Engineer: The target is the Rho-binding antiterminator from Shewanella.

Target sequence: MKQSEEQNILACEYHDYIEIICLYRYNVTITLTDNRLIQGQFHTTGFTTHQQHKYEVIKGFDDNQHPIEVKLTEIVKIDVNNQNAQFSSVRFDL

Starting binder sequence: MKSIKELLKERMIKKIKEFVDELIKEGKLSSDFEIAKKIRSKVKGKLKPEDIETIKQMIKILKKEGEDAKFLAYHLKRLIYLYKQ

Analyst: All structures and binding effects here are model predictions, and experiments might show something different.

Engineer: What does L8Y do to the binder?

Analyst: Predicted binding is sharply reduced. L8, on the binder's first helix, rests against target D16, E19 and I20. With tyrosine, the model finds no reliable placement for the binder, which suggests that a bulky ring with a polar tip fits this spot poorly.

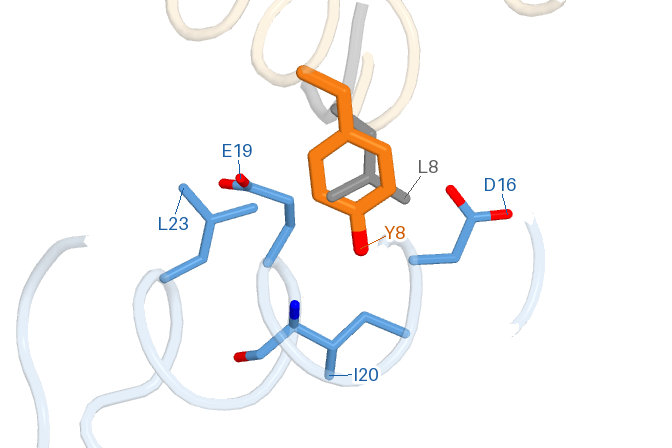
L8Y is shown beside target D16, E19, I20 and L23, with the old side chain gray, the new one orange and target residues blue. Throughout, dashed lines are the polar contacts of just the one model drawn; the description keeps to bonds found in a majority of the models.

Engineer: How about D68S+Y81G+L82A?

Analyst: That mutant has greatly reduced predicted binding. All three sit on the binder's fourth helix: D68 forms a salt bridge with target K54, Y81 lies against target C12 and E13, and L82 grazes target D16. The smaller replacements give up charge and surface, and the pose becomes uncertain, but no single mutation can be blamed.

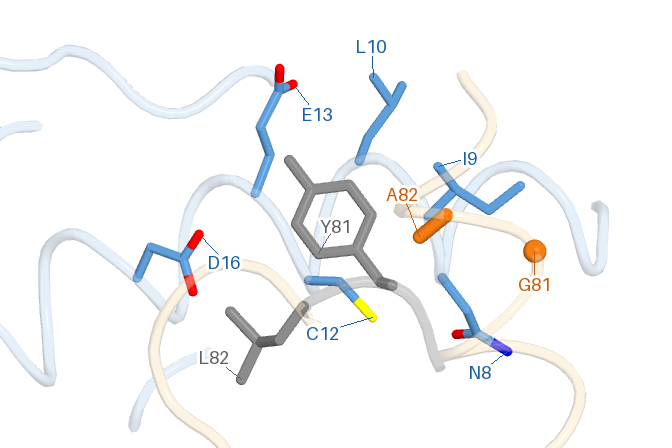
Y81G and L82A are overlaid on the earlier pose, near target C12, E13 and D16.

Engineer: And H75K?

Analyst: Predicted binding is much reduced again. Binder H75, also on helix four, only brushes target H15, F47 and E56. Lysine might seem suited to that glutamate, yet no dependable complex emerges. Perhaps a charge is unwelcome so near the F47 ring.

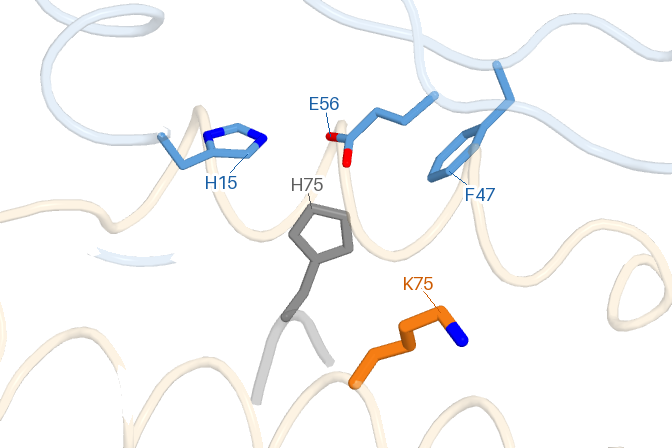
H75K is overlaid on the earlier pose beside target H15, F47 and E56.

Engineer: What happens with I4M+R78S+Y81T?

Analyst: There is a large reduction in predicted binding. Binder I4, on helix one, touches target I20 and Q86. Binder R78, on helix four, lies along target C12 and H15, hydrogen-bonds to that histidine and pairs with target D16. Serine lacks arginine's reach and charge, and threonine lacks the ring of binder Y81. Any of the three mutations could contribute to the unresolved pose.

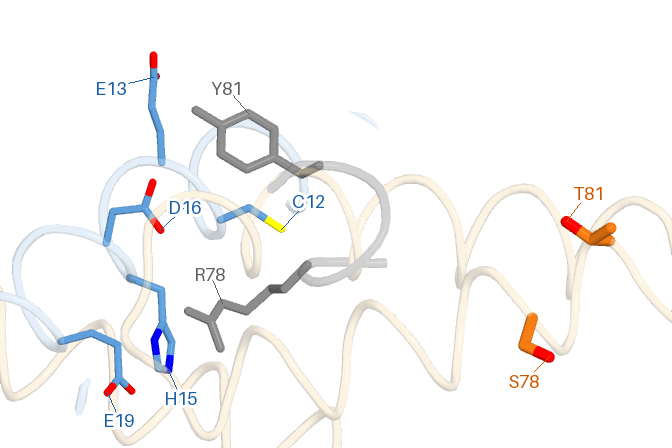
R78S and Y81T are overlaid on the earlier pose, near target C12, E13, H15 and D16.

Engineer: What about F71K+Y74W+Y81D?

Analyst: Predicted binding is heavily reduced. These are aromatics on the binder's fourth helix: F71 meets target F47 and K54, Y74 meets target A11 and H15, and Y81 meets target C12 and E13. The mutant has no trustworthy placement. It could put lysine near target K54 and aspartate near target E13, so repulsion is plausible, though the larger tryptophan may matter too.

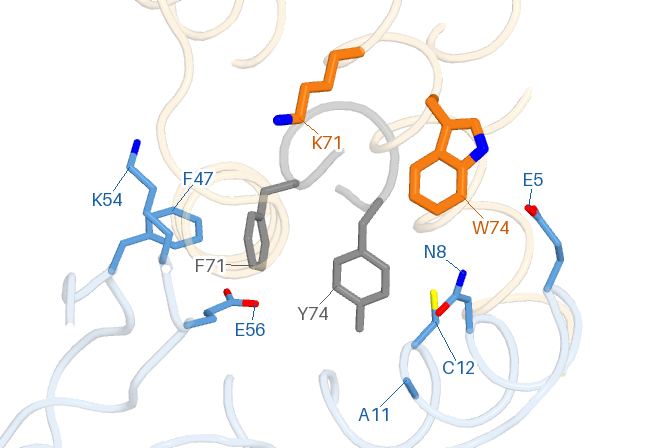
Y74W and F71K are overlaid on the earlier pose, near target A11, F47 and K54.

Engineer: How does I4V+R11K fare?

Analyst: Its predicted binding is reduced. Binder R11, on helix one, forms a salt bridge with target E19 and leans on target L23. Lysine keeps the charge but lacks arginine's broad hydrogen-bonding tip, while valine shortens binder I4 beside target I20 and Q86. Either change might explain why the pose is no longer well defined.

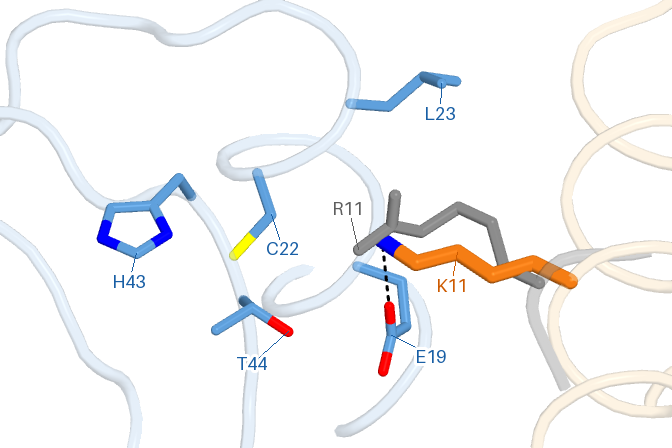
R11K is shown with target E19, C22, L23, H43 and T44.

Engineer: What does F19I give?

Analyst: Predicted binding is essentially unchanged. Binder F19, on helix one, touches target F47, whereas isoleucine makes no lasting contact. Elsewhere, binder R11 gains contact with target C22, and binder Y74 leaves target H15. The ring at 19 seems dispensable here, but with no gain, the starting design remains the template.

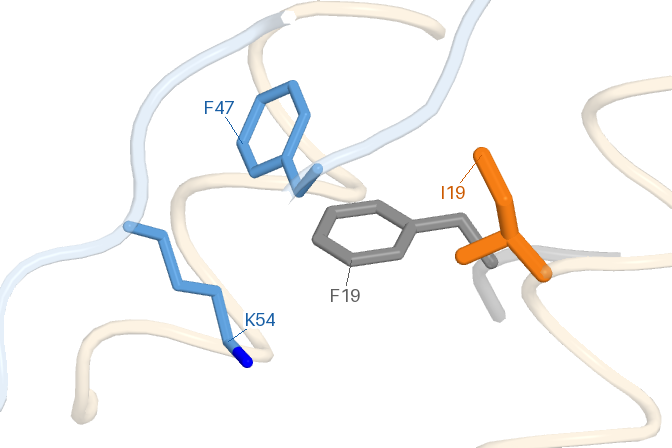
F19I is shown near target F47 and K54.

Engineer: And R78D?

Analyst: It reduces predicted binding. Binder R78 reaches target C12, H15 and D16, and with aspartate the model cannot settle on a complex. A short acid cannot reproduce arginine's salt bridge and would probably repel target D16.

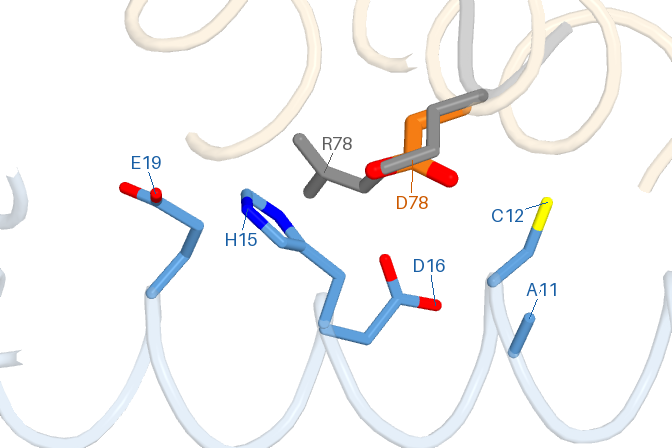
R78D is shown near target C12, H15, D16 and E19.

Engineer: What comes of H75S+K77V+L82F?

Analyst: Predicted binding is strongly reduced, and the placement is unreliable. The original residues, all on binder helix four, touch the target only lightly: H75 at H15, F47 and E56, K77 at N8 and C12, and L82 at D16. Such faint contacts do not explain so large a loss.

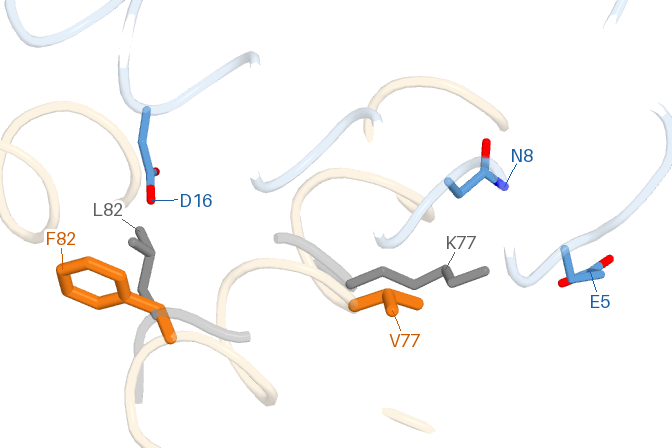
K77V and L82F are overlaid on the earlier pose, near target E5, N8 and D16.

Engineer: How about M1S+E67H+H75L?

Analyst: Predicted binding is improved, and this mutant becomes the template. Binder position 1 stays clear of the target. On helix four, E67 has no regular partner, whereas histidine rests against target H53 and hydrogen-bonds to it. Leucine at 75 turns a glancing touch into nonpolar packing with target F47.

Binder K15 also gains contact with target F47, while binder D68 loses its salt bridge to target K54 and binder F71 moves off that lysine. Leucine beside an aromatic ring makes chemical sense, but the credit belongs to the three mutations together.

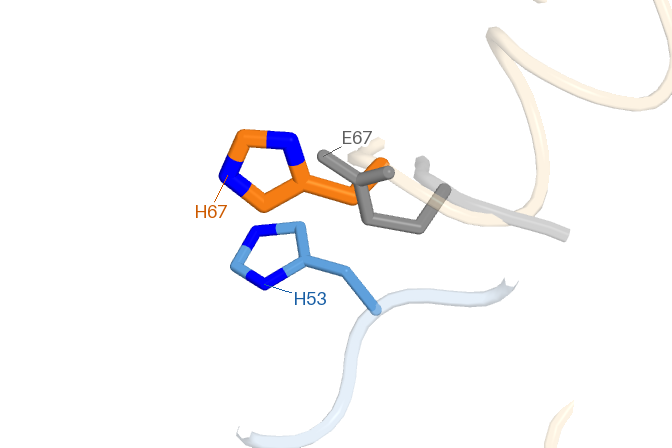
E67H is shown beside target H53.

Engineer: What does R11S do on that template?

Analyst: Predicted binding is severely reduced, with no credible pose. Binder R11 pairs with target E19, and serine is too short and lacks the charge to do so. As a lone mutation, this argues that the arginine is an anchor.

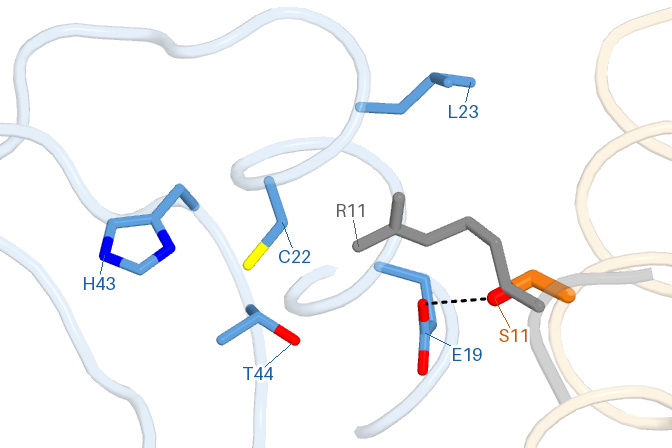
R11S is shown with target E19, C22, L23, H43 and T44.

Engineer: And H67F+R78Q?

Analyst: The pair reduces predicted binding substantially. Phenylalanine cannot make binder H67's hydrogen bond to target H53. In this template, binder R78 still contacts target C12 and H15 but takes target E56 as its salt-bridge partner, which neutral glutamine cannot do. Either loss could leave the docking uncertain.

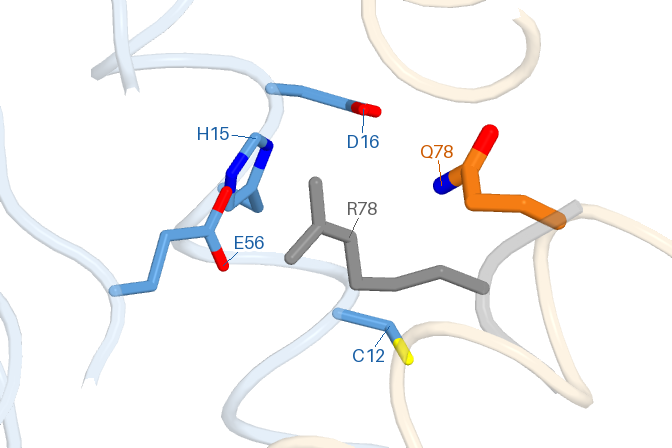
R78Q is overlaid on the earlier pose, near target C12, H15, D16 and E56.

Engineer: What about K5F+L7M+R78N?

Analyst: Predicted binding is greatly reduced, and no clear arrangement emerges. On binder helix one, K5 has no consistent target partner, and L7 sits against target L23. Asparagine at 78 removes the charge that pairs with target E56. That fits the other arginine replacements there, although the helix-one mutations may share responsibility.

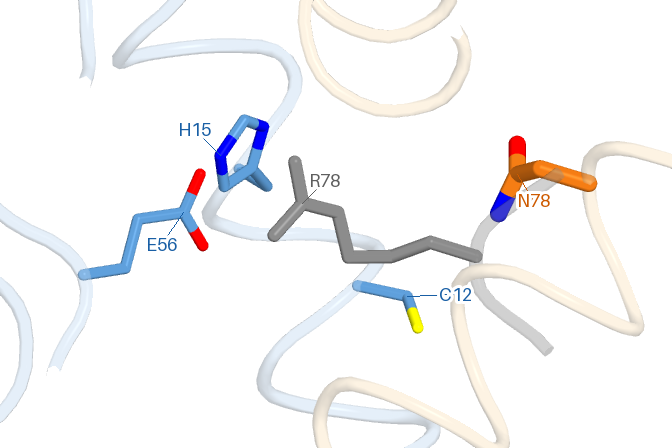
R78N is overlaid on the earlier pose beside target C12, H15 and E56.

Engineer: How does I4V+E22K+K28Y turn out?

Analyst: It has reduced predicted binding. Binder I4 now touches target Y24 and Q86, and the shorter valine keeps only Y24. Binder E22, on helix one, has a salt bridge to target K54 that disappears with the charge reversal. Binder loop residue K28 skims target Q52, while tyrosine finds no partner. Binder Y81 also loses target E13. The cost may be spread over several of these losses.

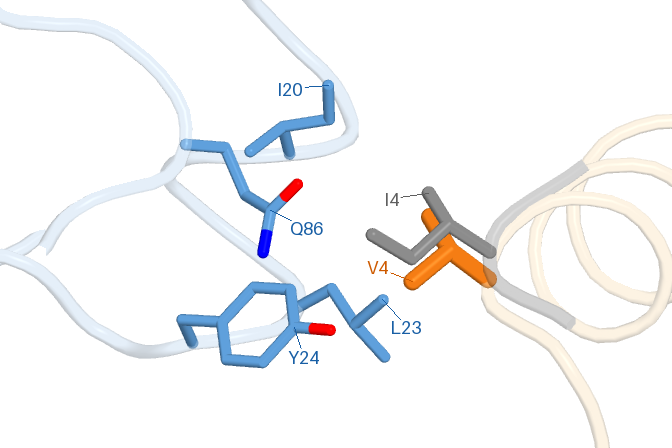
I4V is shown near target I20, L23, Y24 and Q86.

Engineer: What is the effect of F71L?

Analyst: Predicted binding is improved, so L71 enters the template. Binder F71 lies against target F47 and E56. Leucine keeps F47 and exchanges E56 for target K54. The smaller nonpolar side chain may fit better between the phenylalanine ring and the lysine's hydrocarbon stem.

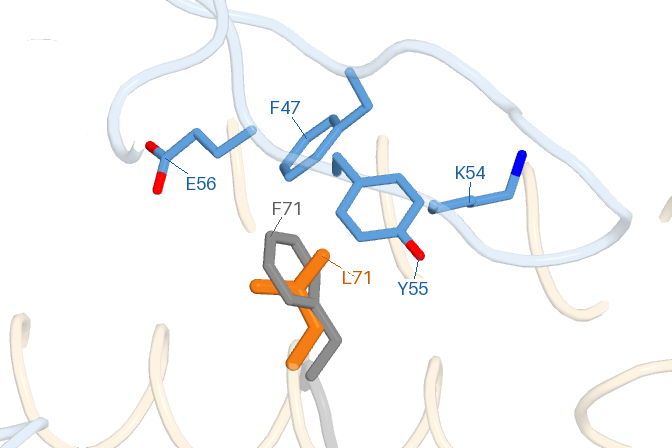
F71L is shown among target F47, K54, Y55 and E56.

Engineer: And Y74N?

Analyst: Predicted binding is reduced by a wide margin. Binder Y74 now only grazes target A11, C12, H15 and E56, yet asparagine leaves the complex poorly defined. Those light contacts offer little explanation.

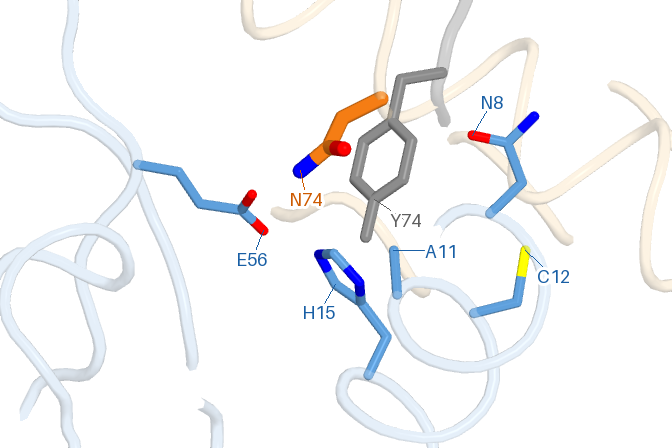
Y74N is shown near target N8, A11, C12, H15 and E56.

Engineer: What about H67E+Y74N?

Analyst: Predicted binding is improved, and both mutations join the template. Binder H67 touches target H53 and Y55 and hydrogen-bonds to the backbone of target K54. The restored glutamate instead hydrogen-bonds to target H53. Binder N74 gives up the tyrosine's faint contacts. Elsewhere, binder R11 gains a hydrogen bond to the backbone of target H43, and binder K28 no longer sits near the like-charged target K54.

Since Y74N alone does badly, E67 makes the difference when N74 is present. The contacts do not show why, and without H67E by itself, we cannot say whether the asparagine helps.

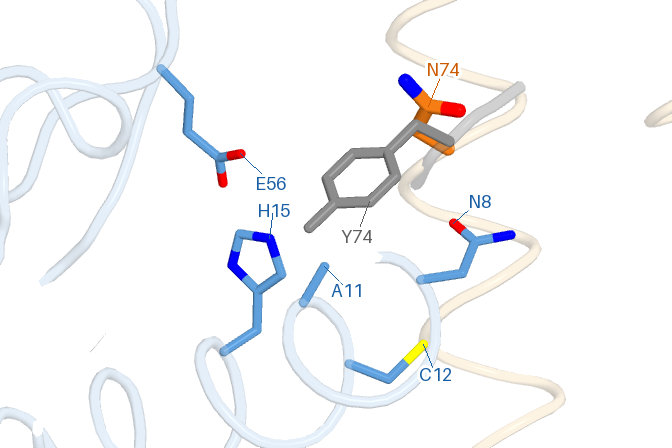
Y74N, from the H67E+Y74N mutant, is shown near target N8, A11, C12, H15 and E56.

Engineer: What does K15E+L71I do?

Analyst: Predicted binding is sharply reduced, with no convincing placement. Binder K15, on helix one, now forms a salt bridge with target E19, so glutamate would probably repel its partner. Isoleucine branches closer to the backbone than binder L71 and may fit differently against target F47 and K54. The two effects cannot be separated.

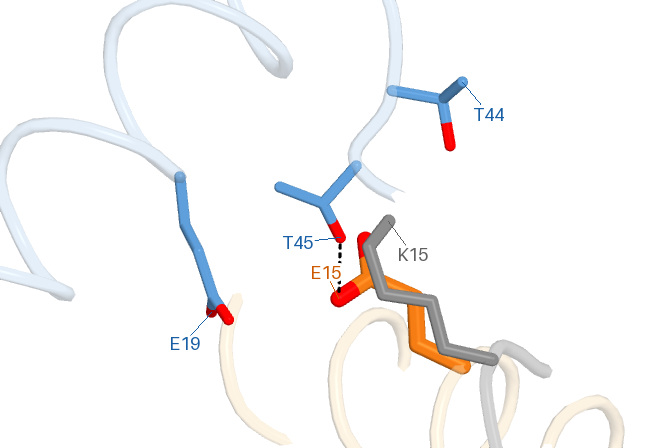
K15E is shown near target E19, T44 and T45.

Engineer: And G66N?

Analyst: A large reduction in predicted binding follows. Neither residue at this binder loop position holds a contact with the target, but the pose shifts and binder F19 loses target K54. Glycine may permit a turn that positions helix four, which would make the effect indirect.

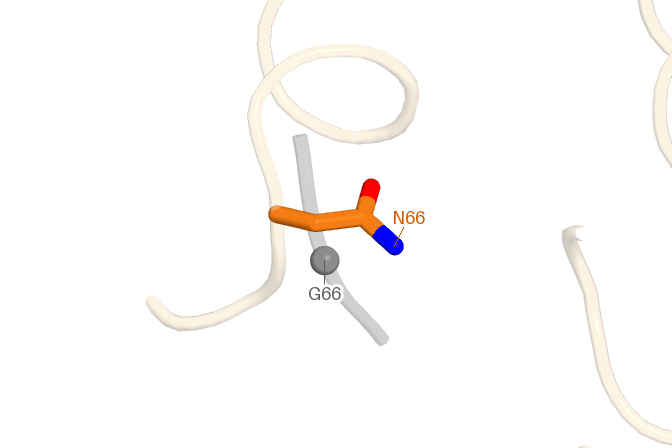
G66N is shown with no target residue close enough to be drawn.

Engineer: Which design is best overall?

Analyst: The template carrying M1S+F71L+Y74N+H75L, with position 67 back at its original glutamate. Its predicted binding is greatly improved over the start, and its interface is modelled with confidence.

Final binder sequence: SKSIKELLKERMIKKIKEFVDELIKEGKLSSDFEIAKKIRSKVKGKLKPEDIETIKQMIKILKKEGEDAKLLANLLKRLIYLYKQ

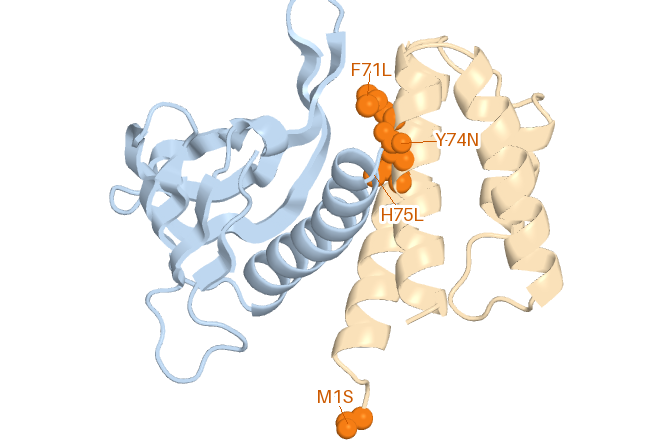
The whole final complex is shown with the target pale blue, the binder pale orange and side chains that differ from the start as orange spheres.

Engineer: So what does this target want from a binder?

Analyst: The predictions favor long, positive side chains facing its acids: binder R11 and K15 at target E19, and binder R78 at target E56 and H15. They favor nonpolar binder I4, L7 and L8 along target I20, L23 and Y24, and leucines at binder 71 and 75 against target F47. Around these, binder E22 and E26 pair with target K54, binder E67 and Q85 hydrogen-bond to target H53 and D16 respectively, and binder Y81 covers target C12, though their separate contributions are less certain.

In the binder, the predictions argue against shortening R11, reversing the charge at 78, placing tyrosine at 8 or lysine at 75, and replacing the loop glycine at 66 with asparagine. They favor asparagine at 74 with glutamate at 67 but not with histidine, so those positions are best judged together.